Target: ANTAR domain-containing protein from Actinosynnema

Target sequence: MSSDQQHPTTDEQALRQELAEAQATLRQLRSAMPTNRLIGVATGIIAERLRVTPERALDTLVRASQNDNRKLRDVAMDVVNEHRGLTTLDG

Starting nanobody, numbered sequentially along the chain: QVQLQESGGGLVQAGGSLRLSCAVSGSNVEELNVDWYRQAPGKQRELVASLTSRGSTNYADSVKGRFTITRDNAKNTVYLQMNSLKPEDTAVYYCHARDPLLARIGVQSEYWGQGTQVTVSS

Predicted complex (target, then binder):
């Protein structure tokens, strides 16, 4: 009981701040990635997620890019940032 | 291709219990937001329970305290434990899943099962 009561709410706030800073750093590092590598990583994520070949996964990304009139790099970035991202703190 | 298969429905007396299953194939259940909906004859489909990929749950007021949604990642299955059943719980129960990553990029991301009938007799 006493050890639990000695963990004030400021520890939770500090962890949330550290998580936010880590997430920002990861986005910066991902934004510096060469486009072909970023697309390759996103392709692998989609292939695993949909249980399809890398070729079909890439087709999926290209079609998503075309349907929304978005650069393929930006679609791939969304995939990488959303995949197992630190956004898992939702409640 | 992602597919959802419901099972576990049937006829039960009021006050009884049933456990519905939603088996997921073609994706990993831990990556999905999975919901249970129900539709009674002549009524609109309504949300009953939800479980996000991150483990957060939400329930309709009419089932709170009686129904529990859970996930078993090893079996790639989501369950709806239904206790203290009432005649008004009679409906077809549908499993619904949404992949938030695929939704973010505008790809087909929502999936429905075929439904399983639950009938609660008085």
């Amino acid at each position: 009981m006493s050890s639990d009561q000695q963990h004030p709410t400021t520890d939770e706030q500090a962890l949330r701040q550290e998580l936010a800073e880590a997430q920002a750093t990861l986005r910066q590092l991902r934004s510096a990635m060469p486009t072909n590598r970023l697309i390759g990583v996103a392709t692998g994520i989609i292939a695993e997620r949909l249980r399809v070949t890398p070729e079909r996964a890439l087709d999926t990304l290209v079609r998503a890019s075309q349907n929304d009139n978005r650069k393929l790099r930006d679609v791939a970035m969304d995939v990488v940032n959303e995949h197992r991202g630190l956004t898992t703190l939702d409640g | 291709q992602v597919q959802l298969q419901e099972s576990g429905g049937g006829l039960v007396q009021a006050g009884g219990s049933l456990r519905l299953s939603c088996a997921v194939s073609g994706s990993n259940v831990e990556e999905l937001n999975v919901d249970w909906y129900r539709q009674a004859p002549g009524k609109q489909r309504e949300l009953v329970a939800s479980l996000t990929s991150r483990g957060s749950t939400n329930y309709a007021d009419s089932v709170k305290g009686r129904f529990t949604i859970t996930r078993d990642n090893a079996k790639n299955t989501v369950y709806l434990q239904m206790n203290s059943l009432k005649p008004e719980d009679t409906a077809v129960y549908y499993c619904h899943a949404r992949d938030p990553l695929l939704a973010r990029i505008g790809v087909q991301s929502e999936y429905w099962g075929q439904g399983t009938q639950v009938t609660v007799s008085s």

All structures and binding effects here are computed, not measured.

## Mutant 1: N28W

Q: Does N28W reduce the binder's affinity for the target?

A: No, it is predicted to raise it. In the binder's CDR1 loop, Asn28 only hydrogen-bonds to the target's Arg51. Trp28 instead lies against the target's Glu48, Arg49 and Arg51 and hydrogen-bonds to Glu48, including its backbone. Tryptophan probably suits this patch because its broad ring covers long charged side chains while offering a hydrogen-bond donor. The binder's Val107 also gains contact with the target's Ala64. This becomes the parent sequence.

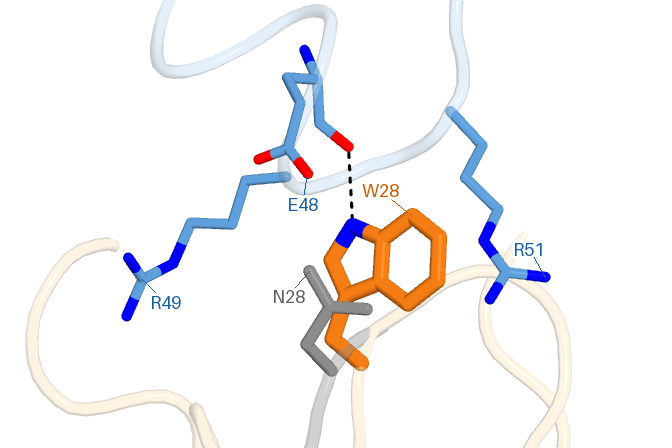
N28W beside the target's Glu48, Arg49 and Arg51, with the old side chain gray, the new one orange and target residues blue. Each close-up shows one of several predicted models, with close polar atoms joined by dashes; the discussion ignores those that don't recur across predictions.

## Mutant 2: S27D and L102E

Q: Should I worry that S27D with L102E might wreck binding?

A: Yes, binding is predicted to worsen sharply. In the parent, Ser27 hydrogen-bonds to the backbone of the target's Arg49, and Leu102 in CDR3 rests on the target's Leu50. The mutant has no reliable pose. Either new charge could be responsible, and glutamate seems a poor partner for leucine.

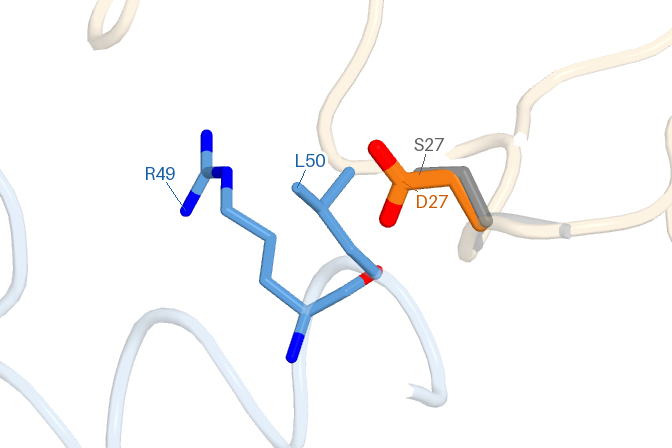
S27D laid onto the parent's pose, near the target's Arg49 and Leu50.

## Mutant 3: S27D and D99E

Q: Which way does affinity move with S27D and D99E?

A: Steeply downward, by prediction. The parent's Asp99, in CDR3, sits against the target's Arg49 and forms a salt bridge with it. Glutamate keeps the charge but is longer. With Ser27 replaced too, two contacts to Arg49 are altered at once, and no dependable pose emerges.

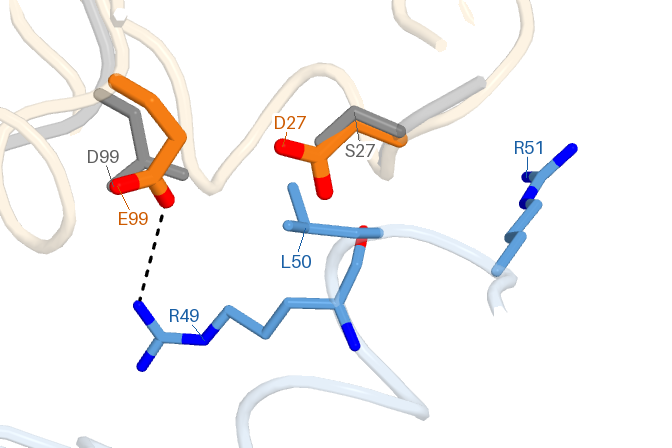
S27D and D99E with the target's Arg49, Leu50 and Arg51.

## Mutant 4: S27D

Q: How is S27D alone expected to bind relative to the parent sequence?

A: Binding is likely to be severely impaired. Again there is no trustworthy pose. Serine's hydroxyl can donate a hydrogen bond to the target's Arg49 backbone, whereas charged aspartate cannot, which may be the problem. Since this swap suffices, the previous two mutants say little about L102E or D99E.

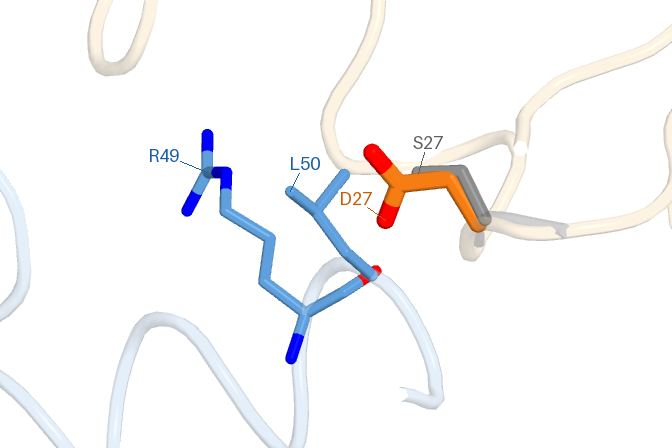
S27D placed on the parent's pose, beside the target's Arg49 and Leu50.

## Mutant 5: L101I

Q: Does L101I weaken binding?

A: Yes, it is predicted to. The binder's Leu101, in CDR3, nestles among the target's Arg49, Val79, Glu82 and His83. Ile101 gains Ile45 but loses Val79, and the binder's Ile105 picks up the target's Ile46. In CDR1, Ser27 and Trp28 lose their hydrogen bonds to the target's backbone, and Trp28 stops packing against Glu48. Isoleucine's earlier branch point may seat the binder differently.

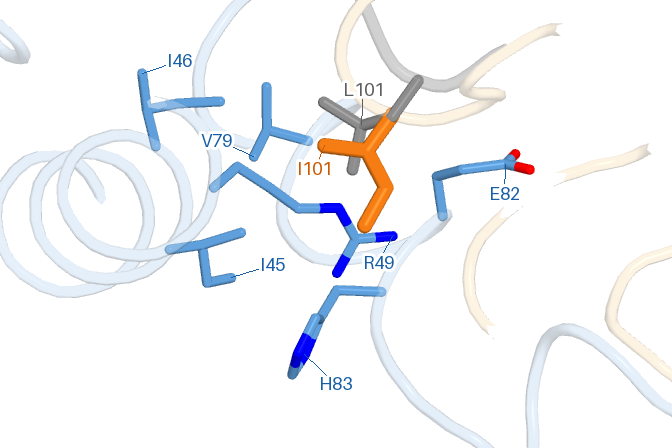
L101I among the target's Ile45, Arg49, Val79, Glu82 and His83.

## Mutant 6: E31D and R54Y

Q: Is there reason to fear for binding with E31D and R54Y?

A: Yes, a large loss is predicted. The parent has salt bridges from Glu31 in CDR1 to the target's Arg49, and from Arg54 in CDR2 to the target's Asp90. Aspartate shortens the reach of the first, and tyrosine removes the charge from the second. With no credible pose, their effects cannot be separated.

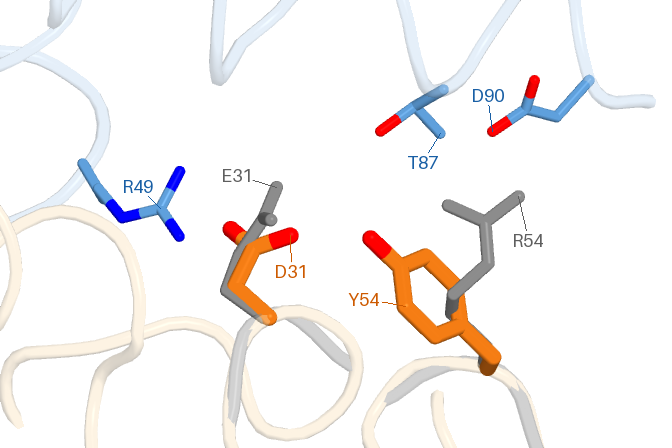
E31D and R54Y laid onto the parent's pose, with the target's Arg49, Thr87 and Asp90.

## Mutant 7: L101Q

Q: In which direction does L101Q shift affinity?

A: Far downward, in the prediction, and the binder finds no convincing pose. Glutamine is near leucine in size but polar. Leu101 probably relies on nonpolar contact with the target's Val79 and the carbon portions of Arg49 and Glu82, which an amide would supply poorly.

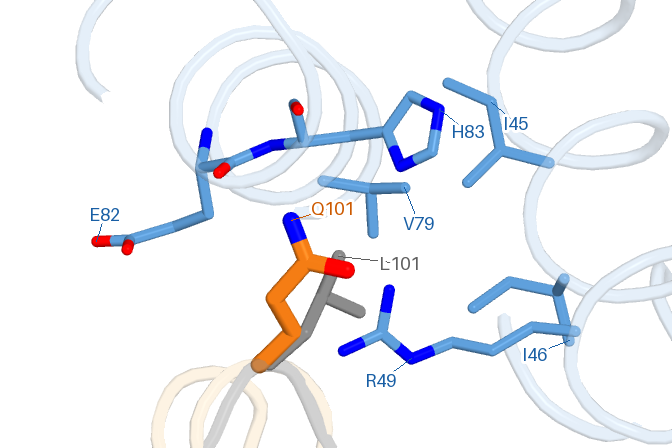
L101Q set on the parent's pose, among the target's Arg49, Val79, Glu82 and His83.

## Mutant 8: G26F and W28F

Q: What is the expected binding outcome of G26F with W28F?

A: Likely much poorer than the parent's. The binder's Gly26 grazes the target's Arg49, Leu50 and Arg51, while Phe26 makes no lasting contact. Phe28 only brushes Arg51 and lacks the ring nitrogen to hydrogen-bond with Glu48. The binder's Ser27 also loses its hydrogen bond, and Asp99 its packing against Arg49. Losing either tryptophan's ring or glycine's flexibility could contribute.

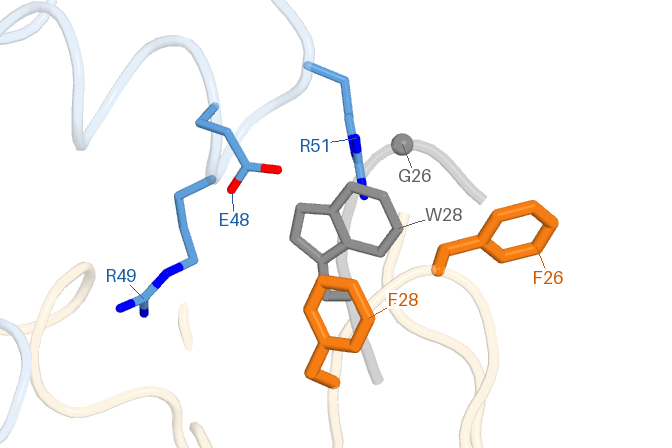
W28F and G26F near the target's Glu48, Arg49 and Arg51.

## Mutant 9: L102D and R104D

Q: Do L102D and R104D lower the binder's affinity?

A: Yes, computed affinity falls greatly, and no pose is reliable. The parent's Arg104, in CDR3, forms salt bridges with the target's Asp78 and Glu82, despite lying near the target's positive Arg70. Asp104 would face both acids with a like charge, while Asp102 would give up the greasy contact with Leu50. Either could be costly.

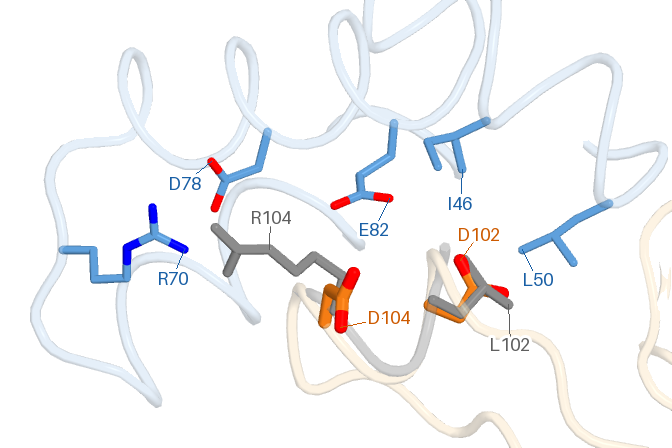
R104D and L102D laid onto the parent's pose, with the target's Leu50, Arg70, Asp78 and Glu82.

## Mutant 10: W28N and L101W

Q: Should I be concerned about W28N together with L101W?

A: Yes, predicted binding is far worse, with no dependable pose. Restoring Asn28 removes the ring that covers the target's Glu48, Arg49 and Arg51. The starting design has a modelled interface with that same asparagine, however, which suggests that Trp101 adds trouble, perhaps by overfilling leucine's site.

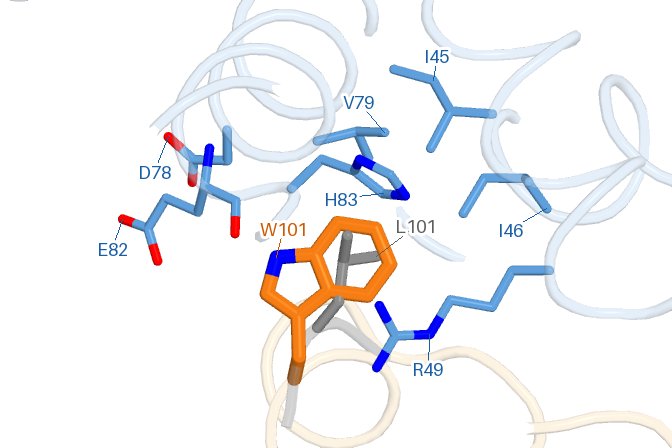
L101W with the target's Ile45, Arg49, Val79, Glu82 and His83.

## Mutant 11: E30N and E31Y

Q: Where does affinity go with E30N and E31Y?

A: Upward, according to the prediction. The binder's position 30 makes no steady contact before or after. Tyr31 gives up glutamate's salt bridge to the target's Arg49 but still lies against it, and now also touches and hydrogen-bonds to Glu48. A neutral ring with a hydroxyl plausibly suits these oppositely charged neighbors, though neither swap is tested alone. Both join N28W in the new parent sequence.

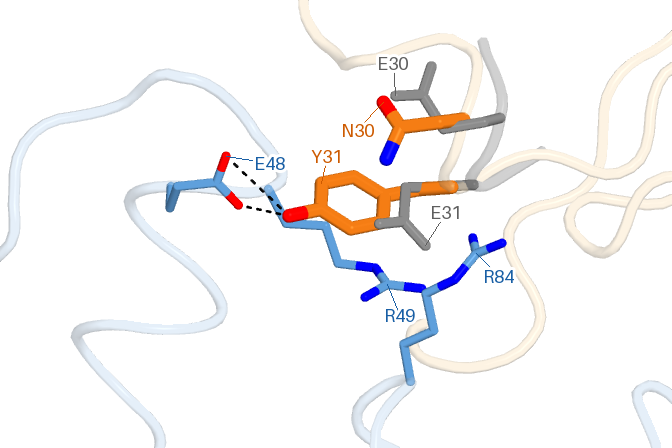
E31Y and E30N with the target's Glu48, Arg49 and Arg84.

## Mutant 12: D99R and I105L

Q: How should D99R with I105L compare with the parent sequence?

A: Binding is likely to be greatly impaired. The binder's Arg99 replaces the salt bridge to the target's Arg49 with a nearby like charge, and instead touches Glu82 and hydrogen-bonds to its backbone. In CDR3, Ile105 rests on the target's Val75 and Val79, whereas Leu105 meets Thr60. The binder adopts a different pose, possibly through charge repulsion, though either swap may contribute.

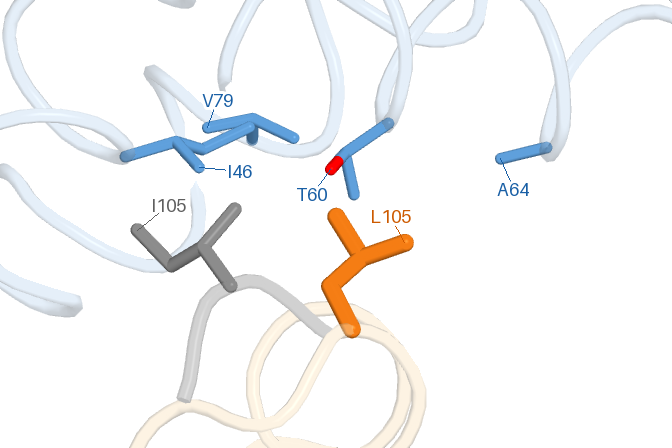
I105L with the parent laid onto the new pose, near the target's Thr60, Ala64 and Val79.

## Mutant 13: R54G and L101K

Q: Do R54G and L101K cost the binder affinity?

A: Yes, a great deal is predicted to go. Gly54 loses arginine's salt bridge to the target's Asp90 and hydrogen bond to Thr87. Lys101 gains a salt bridge to the target's Glu82 and a hydrogen bond to Val79's backbone, but leaves His83. The binder's Asp99 and Val107 also lose packing. The new polar bonds apparently cannot offset the combined losses.

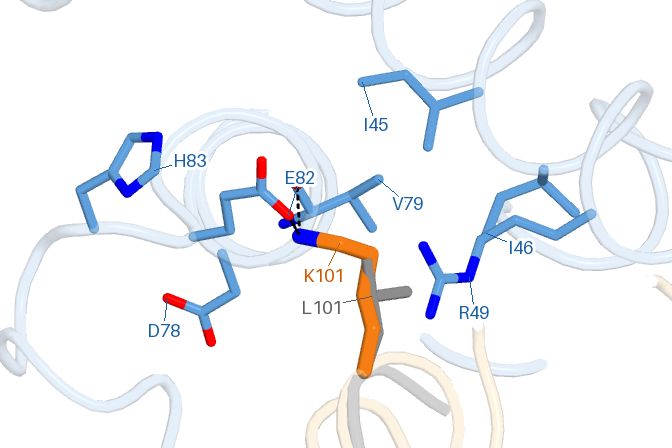
L101K among the target's Arg49, Val79, Glu82 and His83.

## Mutant 14: W28N and Y31H

Q: Should I worry about binding with W28N and Y31H?

A: Yes, it is expected to suffer badly. The binder's Asn28 manages only a hydrogen bond to the target's Arg51, and His31 only rests against Arg49. Neither smaller side chain engages Glu48, which both parent rings hold, and that probably explains the drop.

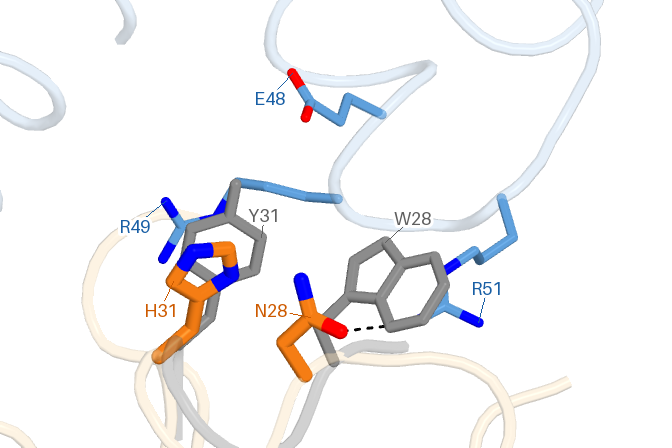
W28N and Y31H beside the target's Glu48, Arg49 and Arg51.

## Mutant 15: S53Y and I105L

Q: Which way do S53Y and I105L push affinity?

A: Strongly downward, as modelled. In CDR2, Tyr53 reaches the target's Leu86, where serine has no steady contact. Leu105 keeps the target's Val79 but loses Val75, while the binder's Asp99 and Arg104 no longer pack against Arg49 and Asp78, respectively. Isoleucine may fit the two valines better, although I105L is not tested alone.

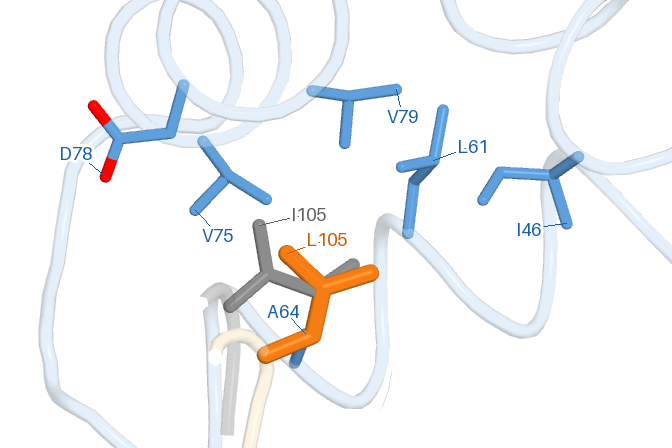
I105L near the target's Val75, Asp78 and Val79.

## Mutant 16: L101I and I105Q

Q: What binding should we expect from L101I with I105Q?

A: Likely far weaker than the parent's, with no credible pose. L101I alone is unfavorable in an earlier parent but retains a pose. The further damage may come from putting the binder's polar Gln105 against the target's nonpolar Val75 and Val79.

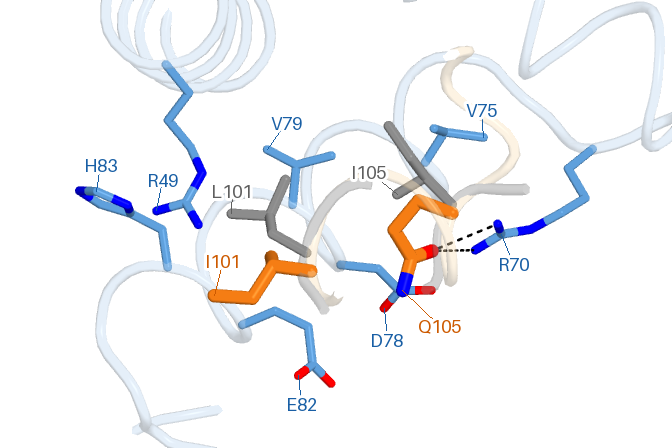
I105Q and L101I with the target's Arg49, Val75, Val79 and Glu82.

## Mutant 17: V107F

Q: Does V107F reduce affinity?

A: Yes, the prediction is that it does. The binder's Val107, in CDR3, touches the target's Ala64, while Phe107 touches Thr60 instead. The larger ring may not fit where valine sits, but this exchange of contacts does not clearly explain the loss.

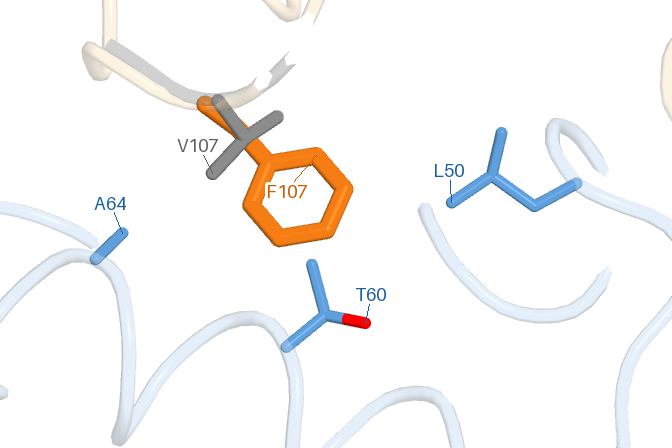
V107F near the target's Leu50, Thr60 and Ala64.

## Mutant 18: S53G and L101F

Q: Could S53G with L101F spoil binding?

A: Yes, it is predicted to become much weaker. The binder's position 53 has no steady contact either way. Phe101 keeps all of leucine's partners and adds the target's Ile45, and the binder's Leu102 gains Arg49. Yet Trp28, Asp99 and Arg104 lose packing against the target's Glu48, Arg49 and Asp78, respectively. The ring may wedge the surfaces apart, though glycine could also loosen CDR2.

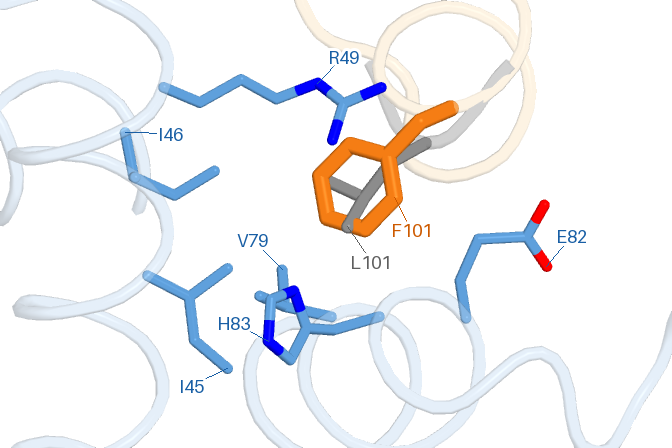
L101F among the target's Ile45, Arg49, Val79, Glu82 and His83.

## Mutant 19: Y31R

Q: Which direction does affinity take with Y31R?

A: Downward, by computation. Arg31 trades tyrosine's hydrogen bond to the target's Glu48 for a salt bridge, but brings positive charge next to Arg49. The pose shifts: the binder's Leu102 and Ile105 gain contacts with Arg49 and Ile46, while Ser27 and Trp28 lose their hydrogen bonds. Repulsion from Arg49 may outweigh the attraction to Glu48.

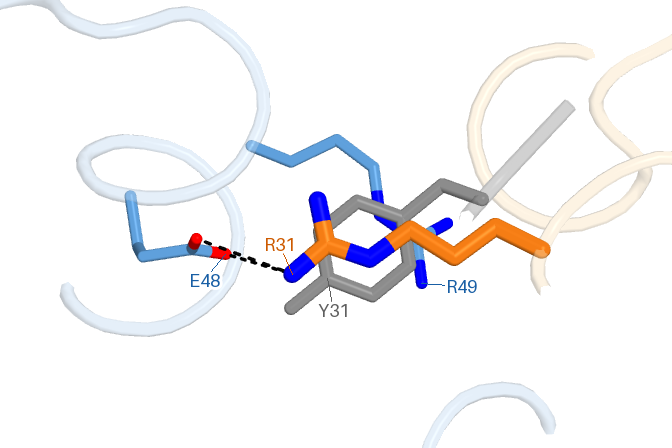
Y31R beside the target's Glu48 and Arg49.

## What the predictions favor

Mutant 11, carrying N28W, E30N and E31Y, is the best design. It is predicted to bind far better than the start, through a confidently modelled interface.

Final sequence: QVQLQESGGGLVQAGGSLRLSCAVSGSWVNYLNVDWYRQAPGKQRELVASLTSRGSTNYADSVKGRFTITRDNAKNTVYLQMNSLKPEDTAVYYCHARDPLLARIGVQSEYWGQGTQVTVSS

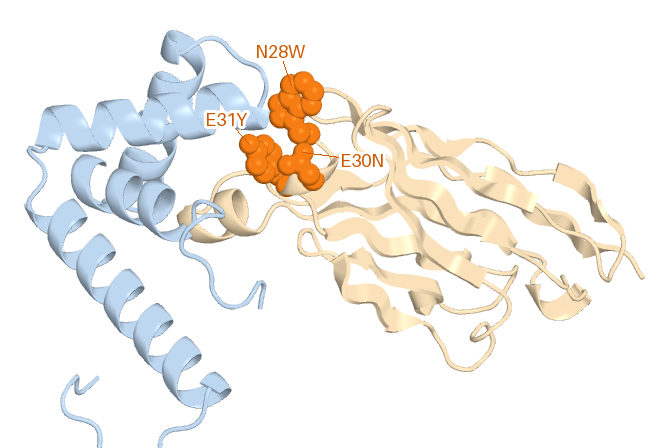
The final complex, with the target pale blue, the binder pale orange and side chains that differ from the start as orange spheres.

Around the target's Glu48, Arg49 and Arg51, the predictions favor neutral rings that can also hydrogen-bond, Trp28 and Tyr31, with Ser27 bonding to the backbone. In CDR3 they favor nonpolar side chains of the existing shapes: Leu101 between the target's Arg49, Val79, Glu82 and His83, Ile105 on Val75 and Val79, Leu102 on Leu50, and Val107 on Ala64.

The best design also pairs the binder's Asp99 with the target's Arg49, Arg104 with Asp78 and Glu82, and Arg54 with Asp90. These three positions, like 102 and 105, change only alongside other swaps, so their individual importance is less certain.

The predictions argue against aspartate at 27, smaller residues at 28, positive charge beside the target's Arg49, polar or reshaped side chains at 101, and a bulky ring at 107. Above all, they disfavor gaining one contact at the expense of those the binder already makes.